# Nanobody substitutions against a Rhodococcus FabA-like protein

Target, a FabA-like protein from Rhodococcus (possibly one domain of it): MSAATPVATAIVIRPDADGAFEGSMVVDPDDPIFAGHYPGFPIYPGVCLAEVAHRVALTALGRPDIRLAEIESSRFLYPIAPGDRLLISGKAIGMRCAVDIHVAHQPQPVRAARVRLSFRSEDE

Starting nanobody (VHH), 116 residues: EVKLVESGGGLVQPGGSLRLSCAASGSLSSLSLVGWYRQTPGKQRDLVADIFGGRDPYYGDSVKGRFTISRDNTKNTVYLQMNSLKPEDTAVYYCYGFRFSTGSYWGQGTQVTVSS

This is the structural model for those sequences.
């Protein structure tokens, strides 16, 4: 049994306009990652958030023959806990994508991550 | 800019129903998230229900099965149908909107009181 799949939760994504898109997910409160990260104060790891951004961007680009070339930057601004609801916004231009992730906190959403990604064609 | 105005609050007996309305001044469809929060004195605002992306309703645990959120884009209005009301539902209910680029918008609130 492998826990190597960092993001198993379904991510719902809807296109908007001009390469913009929005999505959402709920962080699985029973994700085994939390046992090791960290005991007593579980925090969703930055690597999992980067994978969320990667999956979202790949879906938004919608091209069957591309793969991630680079995570150009990532900023993790607010800790994400088990069960948190994530609101995702992004914009794809060409083979590059910017993804913004908020935690839906009361009384209002808080920005938790920003990730920039670039992709390339598999035929290169 | 978006302005949100609530109506439909009032006094109702336990087991009764109310329907709250929230009229938006500007396109409701420009908000990524629209919904309702409530607050009792001395407590923080709690999520009641919202709709993300125009189609994904989400409910707080204490209201699931009793409350229904909906929106009518032609009337630029969000509704909260509240059934099987309990004294614990007594609160000020706030209409709420969120846009990623500009942040949160709050209505001024409408009082709901559930009492015999």
């Amino acid at each position: 049994m492998s826990a190597a799949t960092p993001v198993a939760t379904a991510i719902v994504i809807r296109p908007d306009a001009d390469g913009a898109f929005e999505g959402s997910m709920v962080v699985d409160p029973d994700d085994p990652i939390f046992a090791g990260h960290y005991p007593g104060f579980p925090i969703y790891p930055g690597v999992c958030l980067a994978e969320v951004a990667h999956r979202v961007a790949l879906t938004a680009l919608g091209r069957p023959d591309i793969r991630l070339a680079e995570i150009e930057s990532s900023r993790f601004l607010y800790p994400i806990a088990p069960g948190d609801r994530l609101l995702i916004s992004g914009k794809a231009i060409g083979m590059r994508c910017a993804v913004d992730i908020h935690v839906a906190h009361q009384p209002q959403p808080v920005r938790a991550a920003r990730v920039r990604l670039s992709f390339r064609s598999e035929d290169e | 800019e978006v302005k949100l105005v609530e109506s439909g609050g009032g006094l109702v007996q336990p087991g009764g129903s109310l329907r709250l309305s929230c009229a938006a001044s500007g396109s409701l469809s420009s908000l990524s998230l629209v919904g309702w929060y409530r607050q009792t004195p001395g407590k923080q605002r709690d999520l009641v229900a919202d709709i993300f992306g125009g189609r994904d309703p989400y409910y707080g645990d204490s209201v699931k099965g009793r409350f229904t959120i909906s929106r009518d884009n032609t009337k630029n209005t969000v509704y909260l149908q509240m059934n099987s009301l309990k004294p614990e539902d007594t609160a000020v209910y706030y209409c709420y909107g969120f846009r990623f680029s500009t942040g949160s918008y709050w209505g001024q609130g409408t009082q709901v009181t559930v009492s015999s």

The site lay across several target strands and a loop. Binder CDR2 met target Arg14, Glu22 to Ser24, Arg85 and Leu87, CDR3 reached the Leu87 strand and His102, and the framework and CDR3 together met the Gln106 to Pro109 loop. Numbering was sequential along each chain, with no antibody scheme applied.

All structures and outcomes were computed, not measured, with each effect inferred by comparing predicted interfaces. Every substitution was made in the binder, and each variant was compared with its parent, the best design up to that point.

## p.Phe100Tyr

Phe100, in CDR3, packed against target Glu22, Leu87, Ile88, Ser89 and His102. The tyrosine variant scored far below the parent and was discarded. It could not be placed on the target with confidence, possibly because this closely surrounded ring had no room for a hydroxyl.

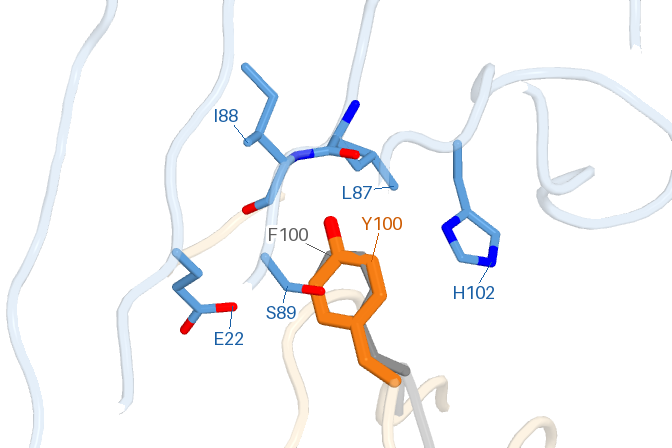
Binder p.Phe100Tyr, with the old side chain in gray, the new one in orange, and target Glu22, Leu87, Ile88, Ser89 and His102 in blue. The close-ups each come from a single predicted structure, whose polar contacts are dashed; only those that persist from model to model count as bonds in the text.

## p.Phe52Asp

In CDR2, Phe52 lay on target Glu22, Gly23, Ser24 and Leu87. Aspartate was expected to give a much weaker binder, and the parent stood. No reliable pose emerged. A short, charged side chain probably could not cover this patch and may have been repelled by target Glu22.

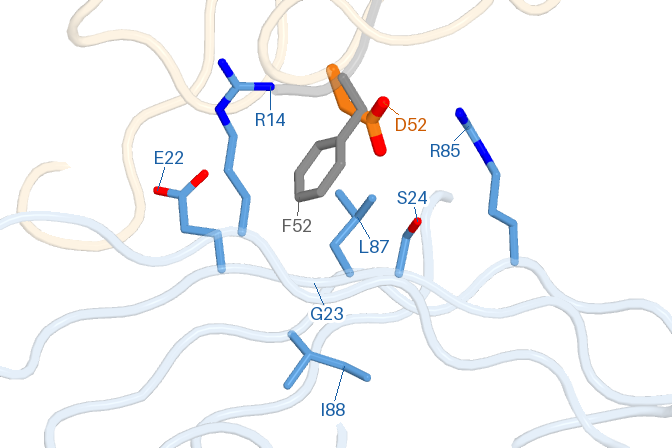
Binder p.Phe52Asp with target Arg14, Glu22 to Ser24, Arg85, Leu87 and Ile88.

## p.Gly53Gln

Gly53 of CDR2 only grazed target Arg14. With glutamine there, the variant scored above the parent and replaced it. Gln53 hydrogen-bonded to and packed against target Glu22, while binder Phe98 gained contact with target Leu87. The longer, neutral amide appeared to reach a polar partner that glycine could not.

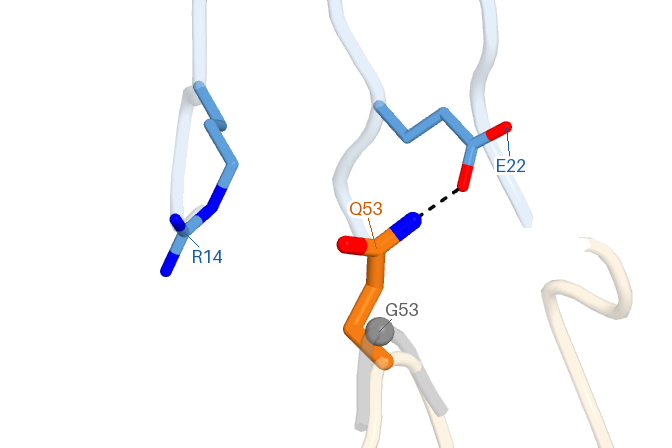
Binder p.Gly53Gln with target Arg14 and Glu22.

## p.Phe52Tyr

In the Gln53 parent, Phe52 rested on target Gly23, Ser24 and Leu87. The tyrosine variant scored below the parent and was dropped. Tyr52 kept that packing and hydrogen-bonded to the target backbone at Gly23 and Ile88, but binder Phe98 lost target Leu87. The new bonds may not have repaid the cost of burying a hydroxyl and disturbing nearby packing.

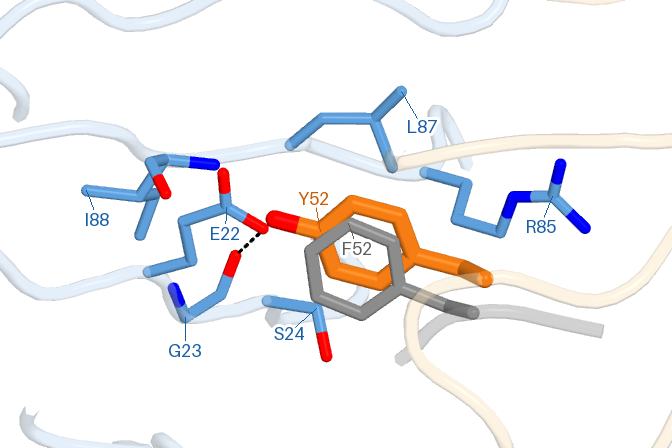
Binder p.Phe52Tyr with target Glu22 to Ser24, Arg85, Leu87 and Ile88.

## p.Arg55Ser

Arg55, in CDR2, packed against target Arg14, bringing two positive charges together. A weaker binder was expected with serine, so arginine stayed. Ser55 hydrogen-bonded to target Ser24, but binder Gln53 and Phe98 stopped packing on target Glu22 and Leu87, respectively. The lost packing apparently outweighed any relief of repulsion.

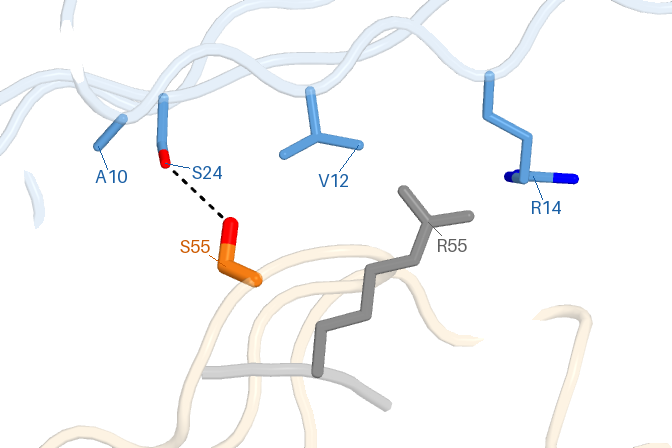
Binder p.Arg55Ser with target Ala10, Val12, Arg14 and Ser24.

## p.Phe52Asn

Asparagine replaced the CDR2 ring that covered target Gly23, Ser24 and Leu87. This variant fell far below the parent in score and was rejected. Asn52 made only a hydrogen bond to target Ser24, and binder Gln53 lost its hold on target Glu22. Together with aspartate and tyrosine, this suggested that the position needed a wholly nonpolar ring.

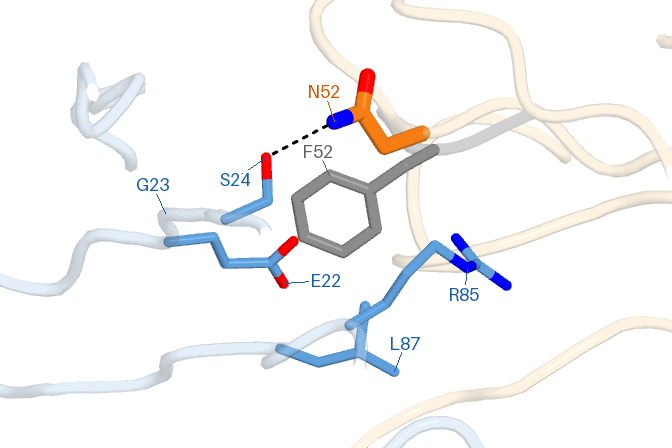
Binder p.Phe52Asn with target Glu22 to Ser24, Arg85 and Leu87.

## p.Gly54Glu

Gly54 in CDR2 had no persistent contact with the target. The glutamate variant was expected to bind more weakly and was not kept. Glu54 merely brushed target Arg14, forming no salt bridge, and binder Gln53 no longer packed on target Glu22. The loop may have relied on backbone angles that glycine adopts more easily.

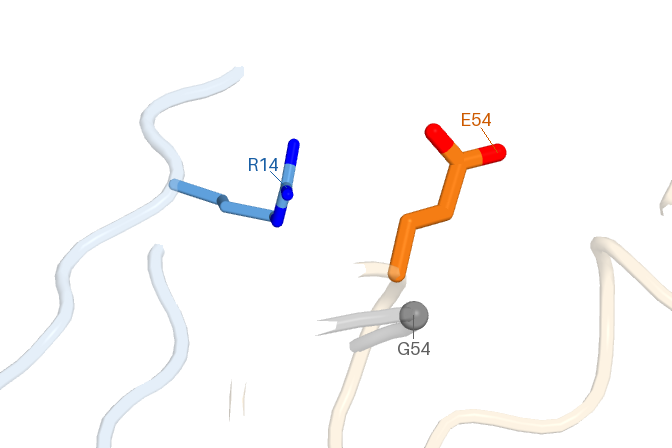
Binder p.Gly54Glu with target Arg14.

## p.Tyr58Arg

Tyr58 of CDR2 packed on target Arg85. Arginine was expected to make a stronger binder, and this variant became the parent. The pose shifted, with Arg58 packing on target Val26 and Arg85 and hydrogen-bonding to the backbone of target Gly83. Binder Leu33 gained packing on target Arg85 and Leu87, and binder Asp50 on Arg85.

In exchange, binder Tyr37 and Gln53 lost packing on target Pro107 and Glu22, respectively, while binder Arg55 was no longer close to the like charge of target Arg14. Arginine's reach and hydrogen-bond donors probably compensated for its nearness to target Arg85, whose charge binder Asp50 may have partly offset.

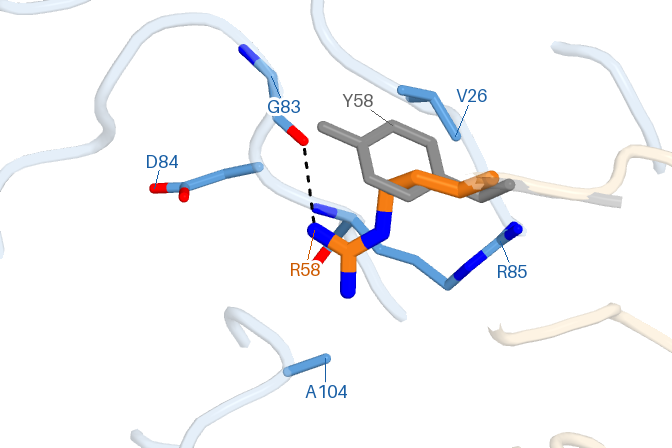
Binder p.Tyr58Arg, the old binder laid onto the new pose, with target Val26, Gly83 to Arg85 and Ala104.

## p.Leu33Tyr

Leu33, in CDR1, now sat against target Arg85 and Leu87. Tyrosine scored far below the parent, which was retained. The variant had no dependable pose, plausibly because a large, rigid ring could not fit the space that leucine filled.

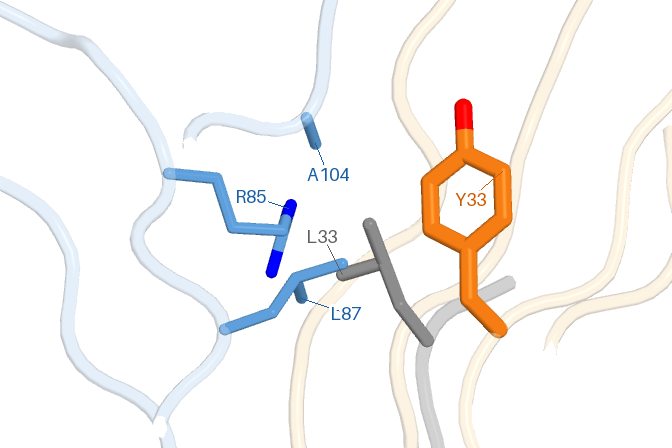
Binder p.Leu33Tyr with target Arg85, Leu87 and Ala104.

## p.Ser104Ala

Ser104 of CDR3 lightly touched target Pro107, Gln108 and Pro109. The alanine variant scored about level with the parent and was not adopted. Ala104 hydrogen-bonded to target Gln108 through its backbone, suggesting that the serine hydroxyl was dispensable.

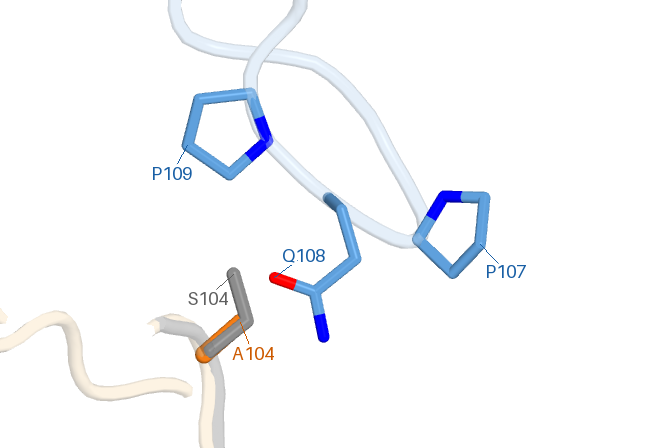
Binder p.Ser104Ala with target Pro107 to Pro109.

## p.Tyr96Ile

Tyr96, at the base of CDR3, made only glancing contact with target His105, Pro107 and Pro109. A much weaker binder was expected from isoleucine, and it was set aside. No confident placement was found. Such light contacts did not explain the loss, so the ring may instead have supported the binder's own structure.

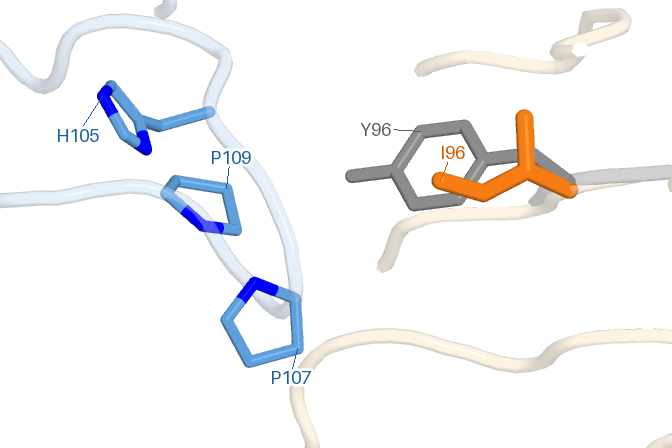
Binder p.Tyr96Ile, laid onto the earlier design's pose, with target His105, Pro107 and Pro109.

## p.Ser101Lys

Ser101 in CDR3 lacked a steady target partner. Lysine left the score essentially unchanged, so the parent remained. Lys101 formed a salt bridge with target Asp16, and binder Ser32 and Ser104 gained hydrogen bonds to target Arg14 and Gln108, respectively. The ion pair may have added little because water competes well for charges at an interface edge.

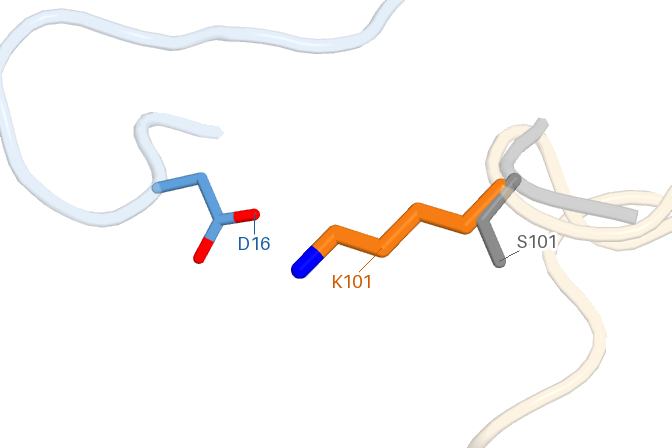
Binder p.Ser101Lys with target Asp16.

## p.Arg58Glu

Arg58 contacted target Val26, the Gly83 backbone and the like-charged Arg85. Reversing its charge gave a variant that scored far below the parent and was abandoned. In a shifted pose, Glu58 packed on target Arg85 alone, without a salt bridge, and binder Leu33 and Asp50 lost their packing. New CDR3 contacts with target His102 and Gln108 did not compensate. Glutamate cannot donate a hydrogen bond to a backbone carbonyl, which probably mattered more than its complementary charge.

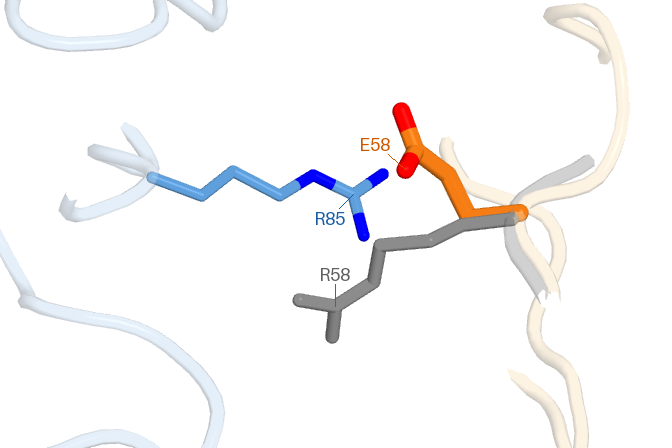
Binder p.Arg58Glu, the old binder laid onto the new pose, with target Arg85.

## p.Asp56His

Asp56 of CDR2 held target Arg85 through a salt bridge and a backbone hydrogen bond. The histidine variant was expected to bind about as well as the parent and did not displace it. His56 kept the backbone bond and packed on target Ala10, Ile11 and Val12, which seemingly balanced the lost salt bridge.

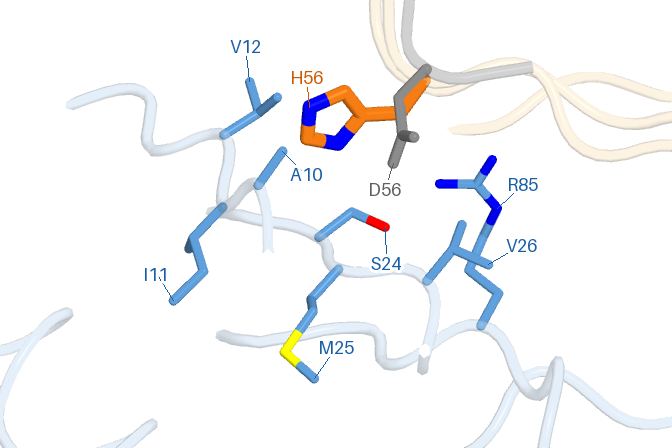
Binder p.Asp56His with target Ala10 to Val12, Ser24 to Val26 and Arg85.

## p.Tyr96Phe

This substitution removed the hydroxyl from Tyr96, which skimmed target His105, Pro107 and Pro109. The variant scored on a par with the parent, and tyrosine was kept. Phe96 had no lasting target contact, while binder Ser104 gained a backbone hydrogen bond to target Gln108. Set beside isoleucine, this pointed to a structural role for the aromatic ring.

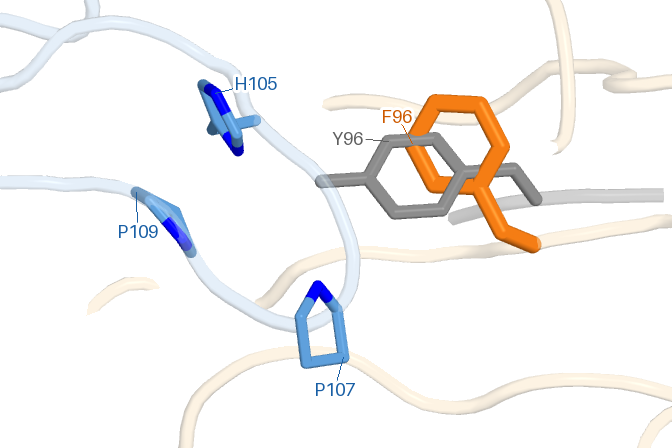
Binder p.Tyr96Phe with target His105, Pro107 and Pro109.

## p.Arg58Gln

Glutamine replaced the arginine that spanned target Val26, Gly83 and Arg85. The variant was expected to be a far weaker binder and was not carried forward. The pose moved, leaving Gln58 on target Arg85 only. Binder Leu33 and Asp50 again lost packing, while Phe98 and Phe100 picked up target His102. Since a neutral amide also fared poorly, arginine's length and guanidinium group seemed necessary to hold the parent's pose.

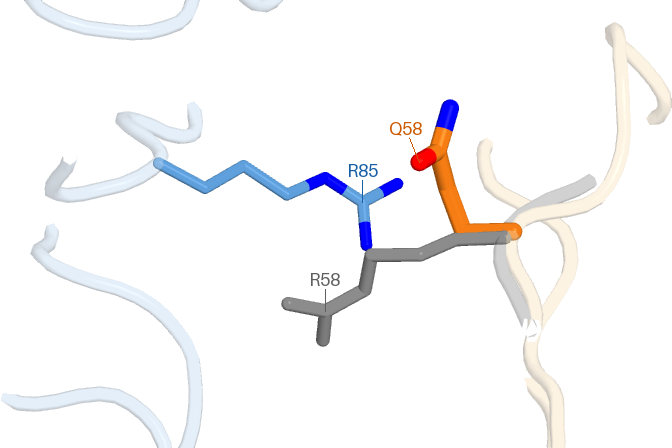
Binder p.Arg58Gln, the old binder laid onto the new pose, with target Arg85.

## p.Phe100Trp

In this parent, Phe100 lay against target Glu22, Leu87, Ile88 and Ser89. Tryptophan scored far below it and was rejected. As with tyrosine, the model gave no trustworthy pose, consistent with a space too tight for anything larger than phenylalanine.

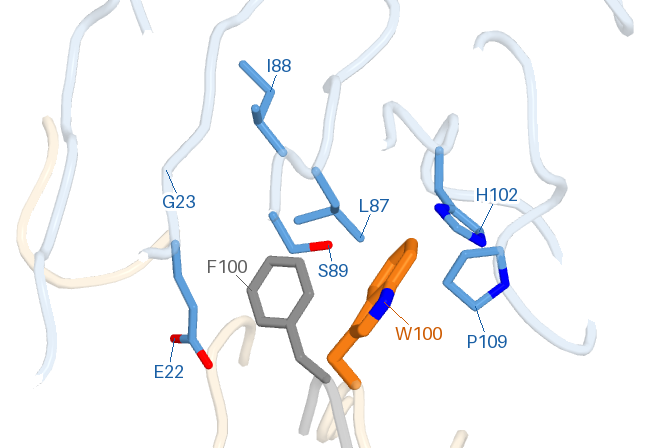
Binder p.Phe100Trp, laid onto the earlier design's pose, with target Glu22, Gly23, Leu87 to Ser89, His102 and Pro109.

## p.Pro57Thr, p.Phe98Tyr, p.Arg99Ser and p.Ser101Lys

These four substitutions were made together. Pro57 in CDR2 grazed target Arg85; in CDR3, Phe98 packed on target Leu87 and Pro109, while Arg99 and Ser101 had no stable contacts. The combination scored above the parent and succeeded it.

Thr57 and Tyr98 kept their predecessors' contacts, and Ser99 remained free of the target. Lys101 formed a salt bridge with target Asp16, and binder Gln53 gained a hydrogen bond to target Arg14. No single substitution could be credited, particularly as p.Ser101Lys alone had made the same bridge without a clear benefit.

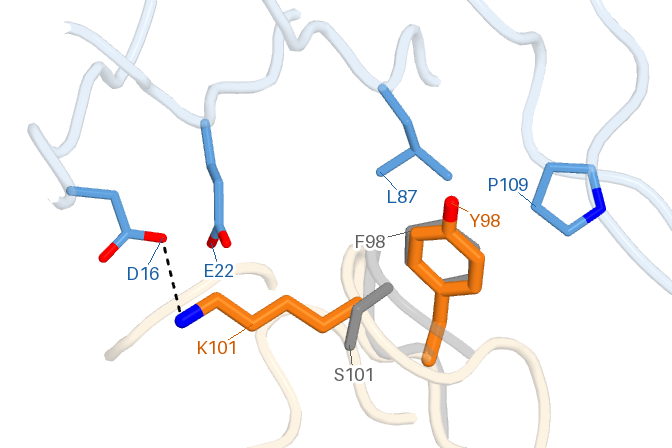
Binder p.Phe98Tyr and p.Ser101Lys with target Asp16, Glu22, Leu87 and Pro109.

## The resulting design

The best design overall carried p.Gly53Gln, p.Pro57Thr, p.Tyr58Arg, p.Phe98Tyr, p.Arg99Ser and p.Ser101Lys. It scored far above the starting nanobody, and its interface was predicted with confidence.

Its sequence: EVKLVESGGGLVQPGGSLRLSCAASGSLSSLSLVGWYRQTPGKQRDLVADIFQGRDTRYGDSVKGRFTISRDNTKNTVYLQMNSLKPEDTAVYYCYGYSFKTGSYWGQGTQVTVSS

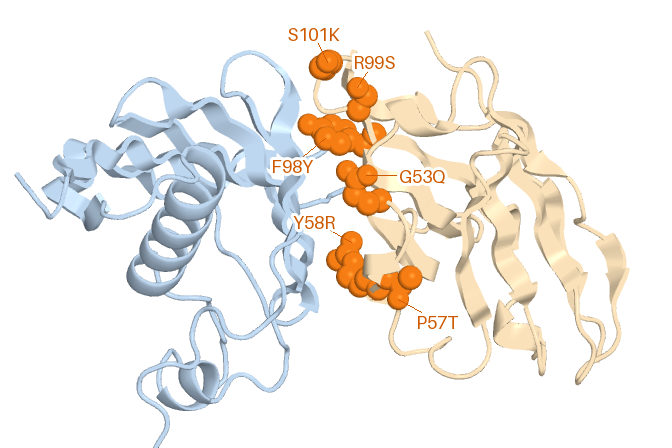
The whole final complex, with the target in pale blue, the binder in pale orange and side chains that differ from the start as orange spheres.

## What the predictions favored

The predictions favored close nonpolar packing around target Leu87, supplied by binder Leu33, Phe52, Phe100 and the ring at position 98. Phenylalanine was preferred at both 52 and 100. Small polar residues or tyrosine at 52, larger rings at 100 and tyrosine at 33 were all changes to avoid.

Around target Arg85, they favored binder Arg58 reaching to target Val26 and the Gly83 backbone, with Asp50 providing a countercharge. Glutamate and glutamine were poor replacements at 58, whereas Asp56 could give way to histidine. Near target Arg14 and Glu22, the preferred CDR2 had glutamine at 53 and retained Gly54 and Arg55.

Binder Tyr37, Gln44 and Trp106 met the target loop at Gln106 and Pro107, although none was varied. Position 96 appeared to need an aromatic ring despite little target contact, while 101 and 104 tolerated the substitutions tried. Across the site, preserving the packing generally counted for more in the predictions than adding an isolated hydrogen bond or matching a charge.